Interviewer: A tyrosine on one helix lies at the middle of this site, on a putative plasmid stabilization system protein from Treponema primitia. The binder is a nanobody, and both chains are numbered sequentially.

The target is: MRKIIWAKHGENAFDNILKYIIENSGSINASKVYDEIIGKIELLKSERVTTRKSQELLEIGINDVFEINVKPWKIYYKILNNNKLISIQYILDTRRNIEEVLLNLVIENKI

The starting design is: QVQLVESGGGLVQTGDSLRLSCAASGRTDSILAMGWFRQAPGKERELVAAILQYSSVKYYADFAKGRFTISRDNAKNMLYLRMSSLKPEDTAVYYCAAATKWSTIIGGEDDGYWGQGTQVTVSS

This is the structural model for those sequences.
């Protein structure tokens, strides 16, 4: 069974999403988003579960980052420690320019 | 199965501070959210504050903002509520709650895990 950890920028992104929803839509809606995102991430505790790699990151030479879709969010993670550890790298709103956001994260060594 | 045991309640004066503790035991690895609730005589149980496993975001009810602080010690499996500037209207039984979903805590749903409660009484 894999362990879940959060990279700093992944944790910050998730916190910012929840804070925004709380301020604009309230705590009930934020709790639903939290439960949906965490529910999908919890499936990664199974060593048999993987998802596809990020095509956008592959195109710029990053081949070790996987993605989960929880509309409208994409969640990016790495598999580490010989398939025993999941590191949540970032969460983004797919209504933004995904390629631009990911490129900036790579340039800044955040993913 | 998760057991929750509250402690730290008592009789205090208006303006005092008090720290409540909640010891969690059992299968705590599935807990993704925790919170404190309170229930005064003749009133409905109400959420005071909530804390999450995977986010630093905390929830506080309006009456708690600026006066109460929720915190967690994962190494000790402890949840805390530090209450300051206490008022007589804070008099209630305070309950620790834990759940596999944050929506269970925010909604006050009965399908989470609950402690037996600790009495806090604030005199004039």
């Amino acid at each position: 069974m894999r362990k879940i950890i959060w990279a700093k920028h992944g944790e910050n992104a998730f916190d910012n999403i929840l804070k925004y929803i709380i301020e604009n839509s309230g705590s009930i809606n934020a709790s639903k988003v939290y439960d949906e995102i965490i529910g999908k991430i919890e499936l990664l505790k199974s060593e048999r579960v993987t998802t596809r790699k990020s095509q956008e990151l592959l195109e710029i030479g990053i081949n070790d980052v996987f993605e989960i879709n929880v509309k409208p969010w994409k969640i990016y993670y790495k598999i580490l420690n010989n398939n025993k550890l999941i590191s949540i790298q970032y969460i983004l709103d797919t209504r933004r320019n995904i390629e631009e956001v990911l490129l900036n994260l790579v340039i800044e060594n955040k993913i | 199965q998760v057991q929750l045991v509250e402690s730290g309640g008592g009789l205090v004066q208006t303006g005092d501070s008090l720290r409540l503790s909640c010891a969690a035991s059992g299968r705590t690895d599935s807990i993704l959210a925790m919170g404190w609730f309170r229930q005064a005589p003749g009133k409905e149980r109400e959420l005071v504050a909530a804390i999450l496993q995977y986010s630093s975001v905390k929830y506080y009810a309006d009456f708690a903002k600026g006066r109460f602080t929720i915190s967690r010690d994962n190494a000790k499996n402890m949840l805390y509520l530090r209450m300051s500037s206490l008022k007589p209207e804070d008099t209630a039984v305070y309950y620790c709650a834990a759940a596999t979903k944050w929506s269970t805590i925010i909604g006050g749903e009965d399908d989470g895990y609950w402690g037996q409660g600790t009495q806090v009484t604030v005199s004039s």

How do they meet?

Designer: Every structure and binding effect here is computed, not measured. That tyrosine is the target's Y34, touched by all three binder loops. CDR1 also reaches target E42, CDR2 spans target W6, D15 and I38, and CDR3 follows the helix from target S27 to D35.

Interviewer: The starting design is our reference. Is D29→E, in CDR1, a gain-of-affinity mutation?

Designer: No, predicted affinity is about unchanged, so the reference stands. Binder D29 only grazes target K45, and glutamate, though longer and equally negative, finds no lasting partner.

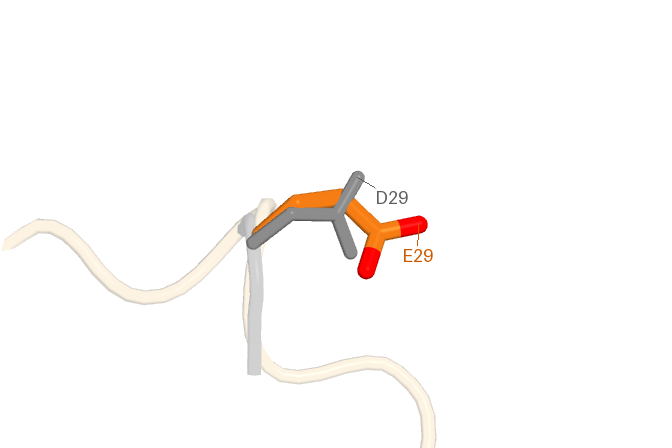
D29→E with no target residue near enough to draw; close-ups show old side chains in gray, new ones in orange and target residues in blue. In every panel, a dashed line is a polar contact in that particular model; the text follows the consensus of the predictions, so the two can differ.

Interviewer: Should I expect L52→N/W102→L, in CDR2 and CDR3, to leave binding intact or change it?

Designer: Change it, much for the worse in the model. N52 adds a hydrogen bond to target Y34, but the smaller L102 no longer reaches target A30. Binder Y54 and S55 also lose hydrogen bonds, to target Y34 and D15. Less nonpolar cover around the tyrosine may be the cost, though either mutation could be responsible.

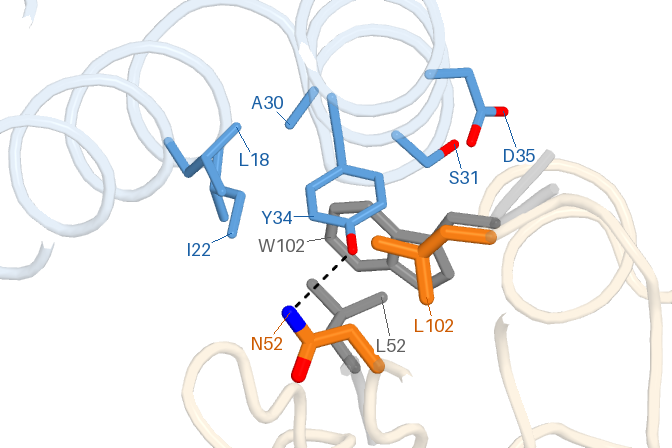
L52→N/W102→L with target A30, S31, Y34 and D35.

Interviewer: Estimate whether G107→L/G112→A, both in CDR3, improves, impairs or maintains binding.

Designer: It likely improves binding, and becomes the reference. Neither glycine has a steady target contact. L107 now rests against target I28, A112 stays clear, and binder L32 picks up target I38. Pairing leucine with isoleucine plausibly buries nonpolar surface, but replacing glycines may also steady the loop, so the credit is shared.

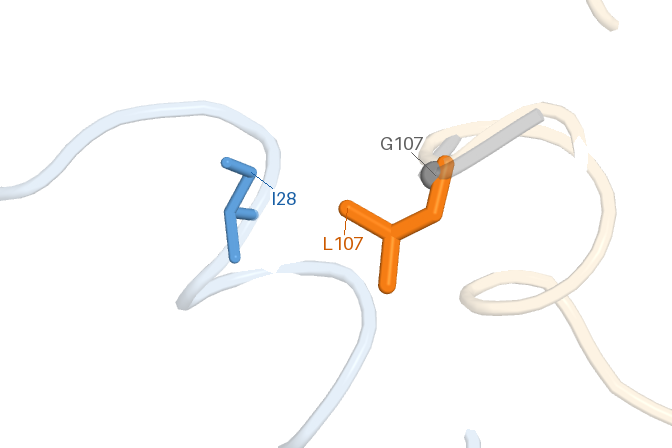
G107→L with target I28.

Interviewer: If the reference acquires L52→F/S55→R, both in CDR2, which way would binding move?

Designer: Sharply downward, most likely. In the reference, L52 lies against target Y34 and S55 hydrogen-bonds to target D15. Arginine could in principle pair with that aspartate, but both replacements are bulkier, and crowding is plausible. The variant cannot be placed reliably, so its contacts are unknown.

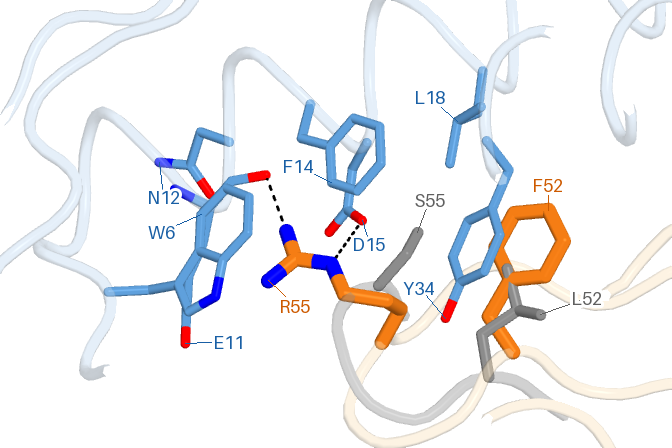
L52→F/S55→R with target W6, F14, D15, L18 and Y34.

Interviewer: Does V57→M/S103→R, in CDR2 and CDR3, gain affinity?

Designer: No, it reduces predicted affinity. M57 keeps target L18 and K19 and trades D15 for I22. R103 retains the backbone hydrogen bond to target D35, but loses the one from serine's hydroxyl and forms no salt bridge in return. That loss may matter, though the methionine could contribute.

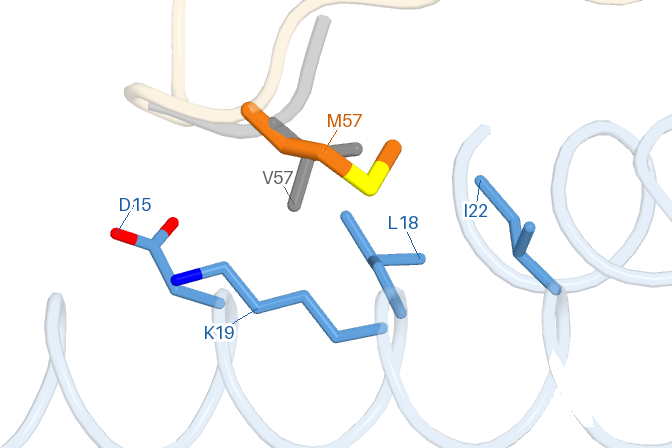
V57→M with target D15, L18, K19 and I22.

Interviewer: Would S56→T/Y59→E, both in CDR2, leave binding intact?

Designer: Yes, roughly intact in the prediction, and the reference stays. Threonine still has a hydroxyl and preserves both hydrogen bonds to target D15. E59 hydrogen-bonds to target S27, where tyrosine simply rested. Binder V57 and I106 slip off target D15 and S31, so small gains and losses may cancel.

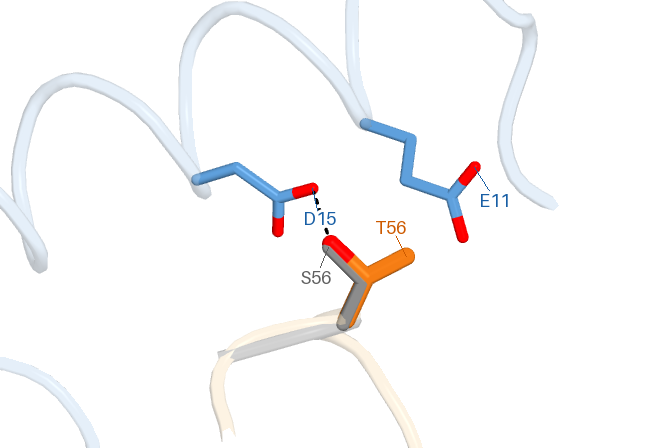
S56→T with target E11 and D15.

Interviewer: What is your estimate for K101→I, in CDR3?

Designer: It likely impairs binding severely. Both side chains touch target D35, and elsewhere binder L32 loses target I38, which hardly explains so large a drop. My inference is that a positive charge suits the aspartate's surroundings, while a branched nonpolar group does not.

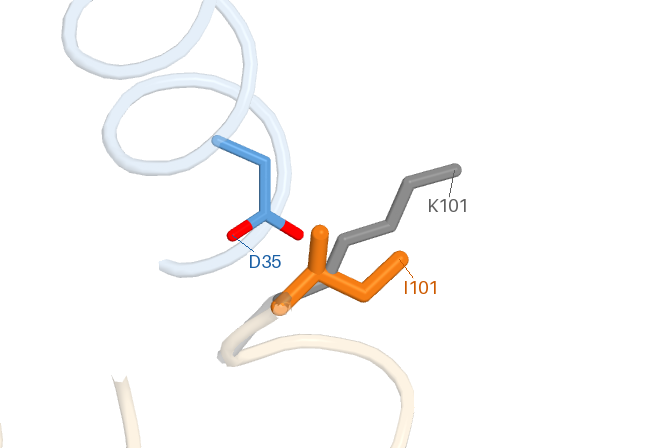
K101→I with target D35.

Interviewer: Suppose the reference takes L52→F/L107→F, in CDR2 and CDR3. Where does binding go?

Designer: Far downward, most likely. The leucines meet target Y34 and I28 respectively, and with both enlarged, no dependable arrangement emerges. Phenylalanine at 52 now features in two steep declines, suggesting limited room beside the tyrosine, but each time another mutation accompanies it.

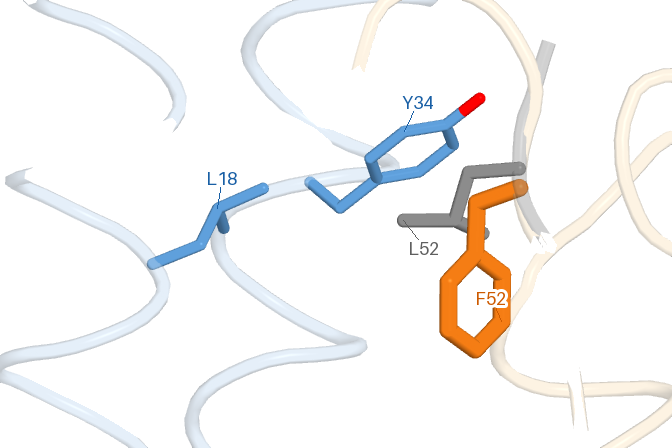
L52→F with target L18 and Y34.

Interviewer: Is L52→V, in CDR2, a gain-of-affinity mutation?

Designer: Yes, predicted affinity improves, making this the reference. Valine still touches target Y34, while its neighbours rearrange. Binder Q53 takes over from Y54 in forming a backbone hydrogen bond to that tyrosine, and V57 reaches target I22. Binder Y54 gives up its bond to target E42, and L32 eases off target I38. A smaller nonpolar side chain seems to let the loop settle better.

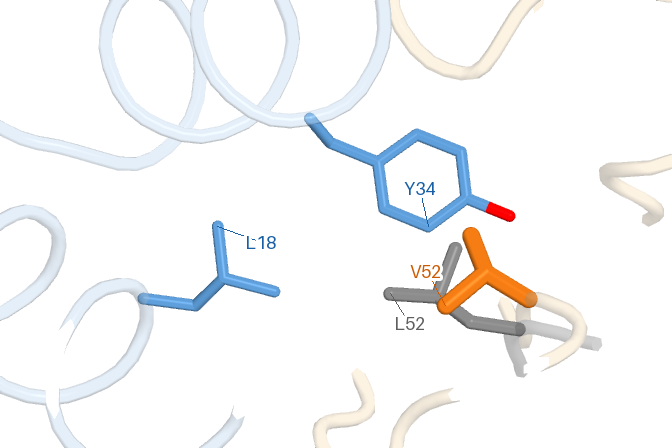
L52→V with target L18 and Y34.

Interviewer: Should I expect Y54→E/S56→N, both in CDR2, to change binding?

Designer: Yes, greatly for the worse by prediction. Y54 fills a nonpolar patch of target W6, F14 and I38, and S56 bonds twice to target D15. Glutamate would bring charge into that patch, and asparagine would alter the bonding geometry. Either could hurt, but the variant's placement is too uncertain to tell.

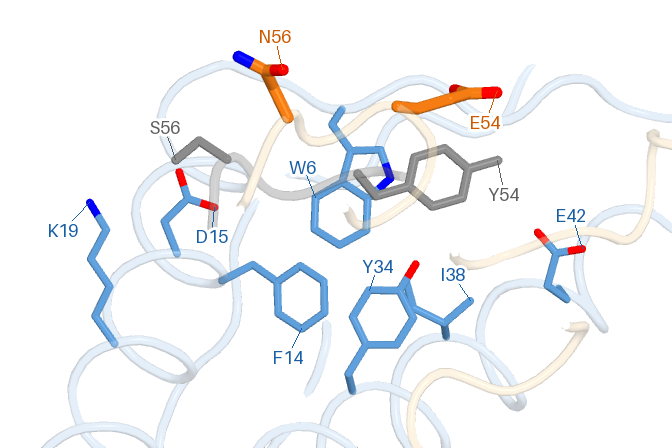
Y54→E/S56→N, laid onto the earlier design's pose, with target W6, F14, D15 and I38.

Interviewer: Does V57→M/S103→Y, in CDR2 and CDR3, improve, impair or maintain binding?

Designer: It likely impairs it. M57 touches the same target L18, K19 and I22 as valine. Y103 reaches target I28 and K32, but, like arginine earlier, drops the side-chain hydrogen bond to target D35. Both trials share that loss and the methionine, so the two explanations remain entangled.

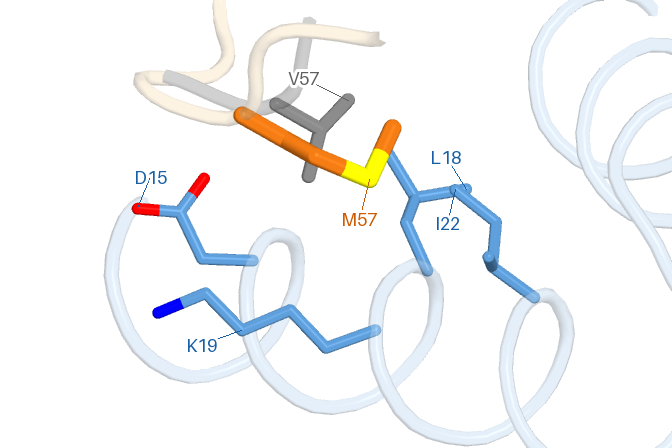
V57→M with target D15, L18, K19 and I22.

Interviewer: If the reference acquires L32→N, in CDR1, which way does binding move?

Designer: Probably nowhere, and the mutation is not kept. Binder L32 only brushes target Y34 and I38 in this reference. With asparagine there is a backbone hydrogen bond to the tyrosine, perhaps offset by the loss of leucine's nonpolar surface.

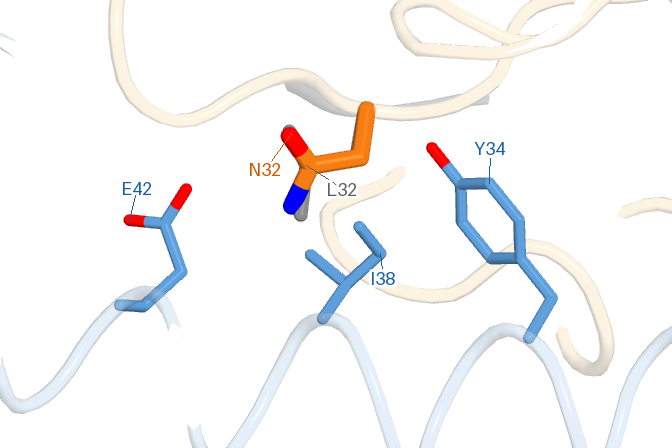
L32→N with target Y34, I38 and E42.

Interviewer: Is Y54→N/Y59→Q, both in CDR2, a gain in affinity?

Designer: No, computed affinity falls. N54 keeps target W6 but cannot span to F14 and I38. Q59 adds a hydrogen bond to target S27, and binder W102 gains target L18. I suspect the uncovered nonpolar patch outweighs these additions, although neither mutation is tested alone.

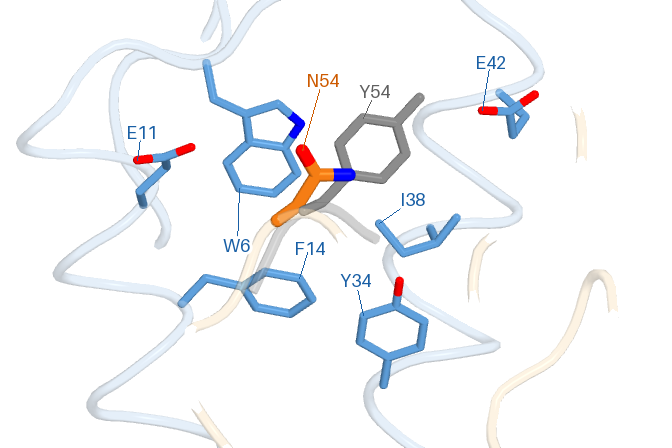
Y54→N with target W6, F14 and I38.

Interviewer: Would Q53→K/K101→R, in CDR2 and CDR3, leave binding intact or change it?

Designer: Leave it about intact, the model says, so the reference holds. K53 keeps the hydrogen bond to target Y34, which needs only its backbone. R101 forms a salt bridge with target D35, and binder L32 regains target I38. Together with the isoleucine result, this suggests that position 101 favors a positive charge, with no evident reward for the extra bridge.

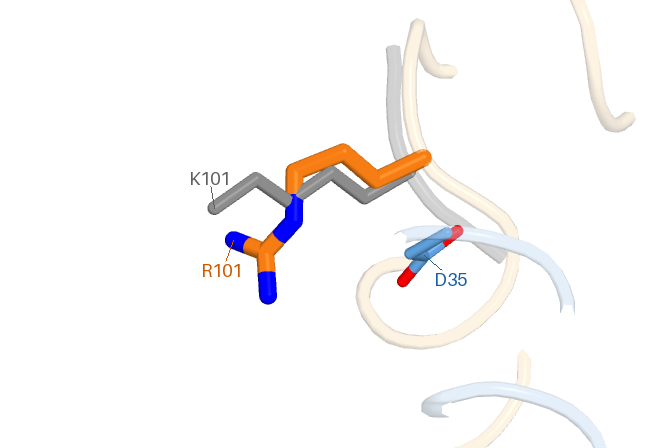
K101→R with target D35.

Interviewer: Estimate the effect of V57→P/Y59→M, both in CDR2.

Designer: It likely impairs binding. P57 touches target D15 and L18 but lets go of K19 and I22, while M59 lies against target S27 as tyrosine does. Proline also constrains the backbone and removes its amide hydrogen, making it the likelier, though unproven, cause.

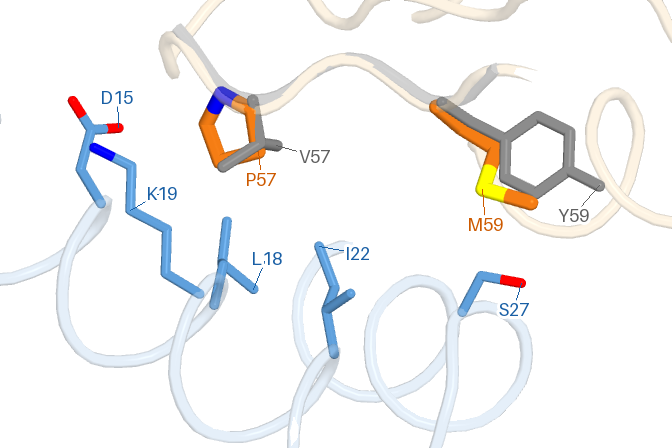
V57→P/Y59→M with target D15, L18, K19, I22 and S27.

Interviewer: With S56→L/I106→W, in CDR2 and CDR3, where would binding head?

Designer: Steeply downward, most likely. Leucine lacks the hydroxyl that S56 offers target D15, and tryptophan is far bulkier than I106, which sits against target I28 and S31. A missing hydrogen bond or crowding could explain it, but the model yields no trustworthy complex to inspect.

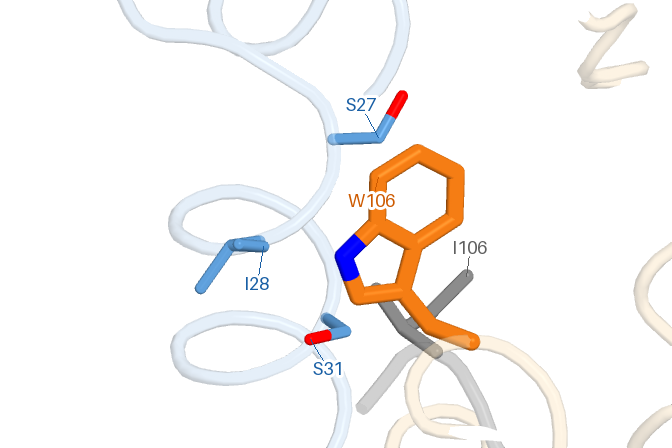
I106→W with target S27, I28 and S31.

Interviewer: Does S55→H/Y59→W, both in CDR2, raise affinity?

Designer: No, predicted affinity drops a long way. H55 abandons the hydrogen bond to target D15 and lies against target W6, E11 and F14. W59 adds a bond to target S27, but binder Q53 and S56 lose backbone bonds to target Y34 and D15, and V57 leaves target I22. The larger rings appear to displace the loop, though either might be responsible.

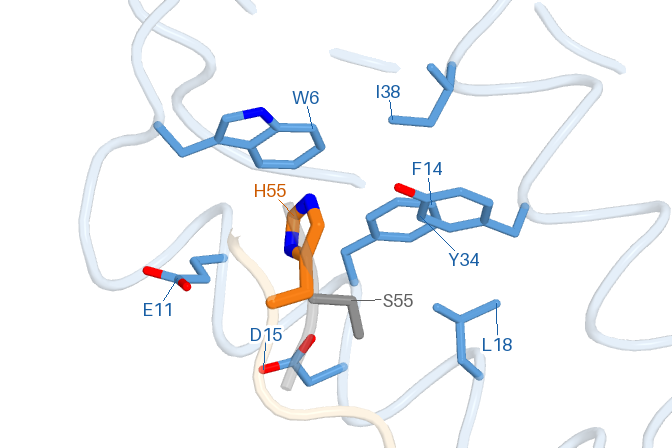
S55→H with target W6, E11, F14 and D15.

Interviewer: Should I expect L32→N/I106→M, in CDR1 and CDR3, to leave binding intact or change it?

Designer: Change it, for the better in the prediction, and both mutations are kept. N32 again makes a backbone hydrogen bond to target Y34. M106 stays on target S31 and shifts from I28 to S27. Since L32→N alone is about neutral on the same reference, the gain points to methionine or to the combination. Its flexible chain may follow the helix more closely.

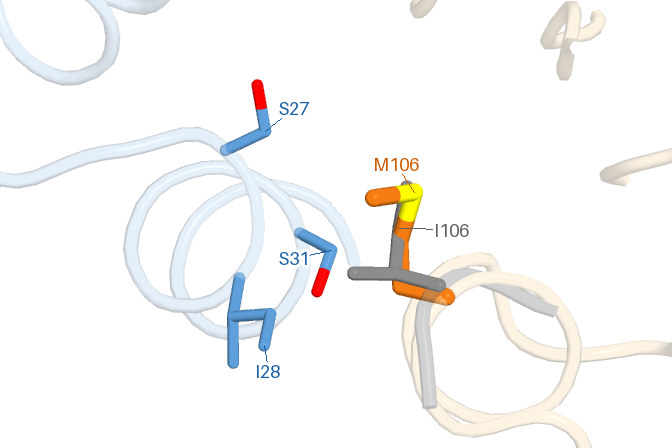
I106→M with target S27, I28 and S31.

Interviewer: Which design is best overall?

Designer: That one, which carries L32→N/L52→V/I106→M/G107→L/G112→A. It is predicted to bind far better than the start, with a confidently modelled interface.

Its sequence is: QVQLVESGGGLVQTGDSLRLSCAASGRTDSINAMGWFRQAPGKERELVAAIVQYSSVKYYADFAKGRFTISRDNAKNMLYLRMSSLKPEDTAVYYCAAATKWSTIMLGEDDAYWGQGTQVTVSS

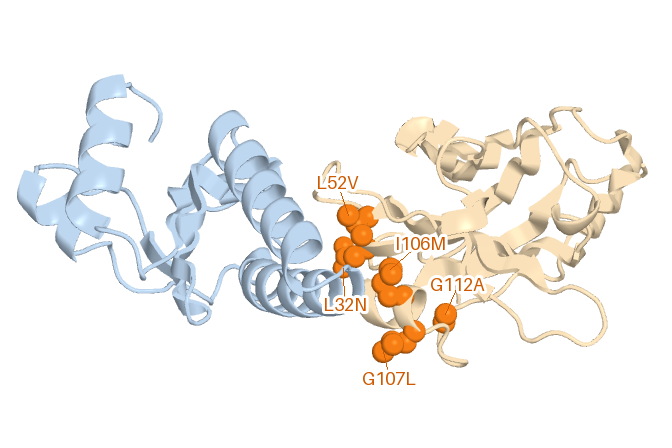
The whole final complex, with the target in pale blue, the binder in pale orange and side chains that differ from the start as orange spheres.

Interviewer: So what does this target want from a binder?

Designer: The predictions favor a close fit around target Y34, with a small nonpolar valine at binder 52, tryptophan at 102, and backbone hydrogen bonds from 32, 53 and 54. Binder Y54 also supplies a ring for the nonpolar patch at target W6 and I38.

The target's two aspartates appear to prefer small hydroxyl side chains, at binder 55 and 56 for D15 and at 103 for D35, with lysine or arginine at 101 alongside. The best model rounds this out with binder V57 against target L18, K19 and I22, M106 against target S27 and S31, and L107 against target I28. Binder 29 and 59 seem more forgiving.

The clearest thing to avoid is isoleucine in place of the charge at binder 101. On the evidence of paired mutations, the predictions also disfavor bulk at 52, 55 and 106, a smaller polar residue at 54, methionine or proline at 57, and losing the hydroxyls that face the aspartates.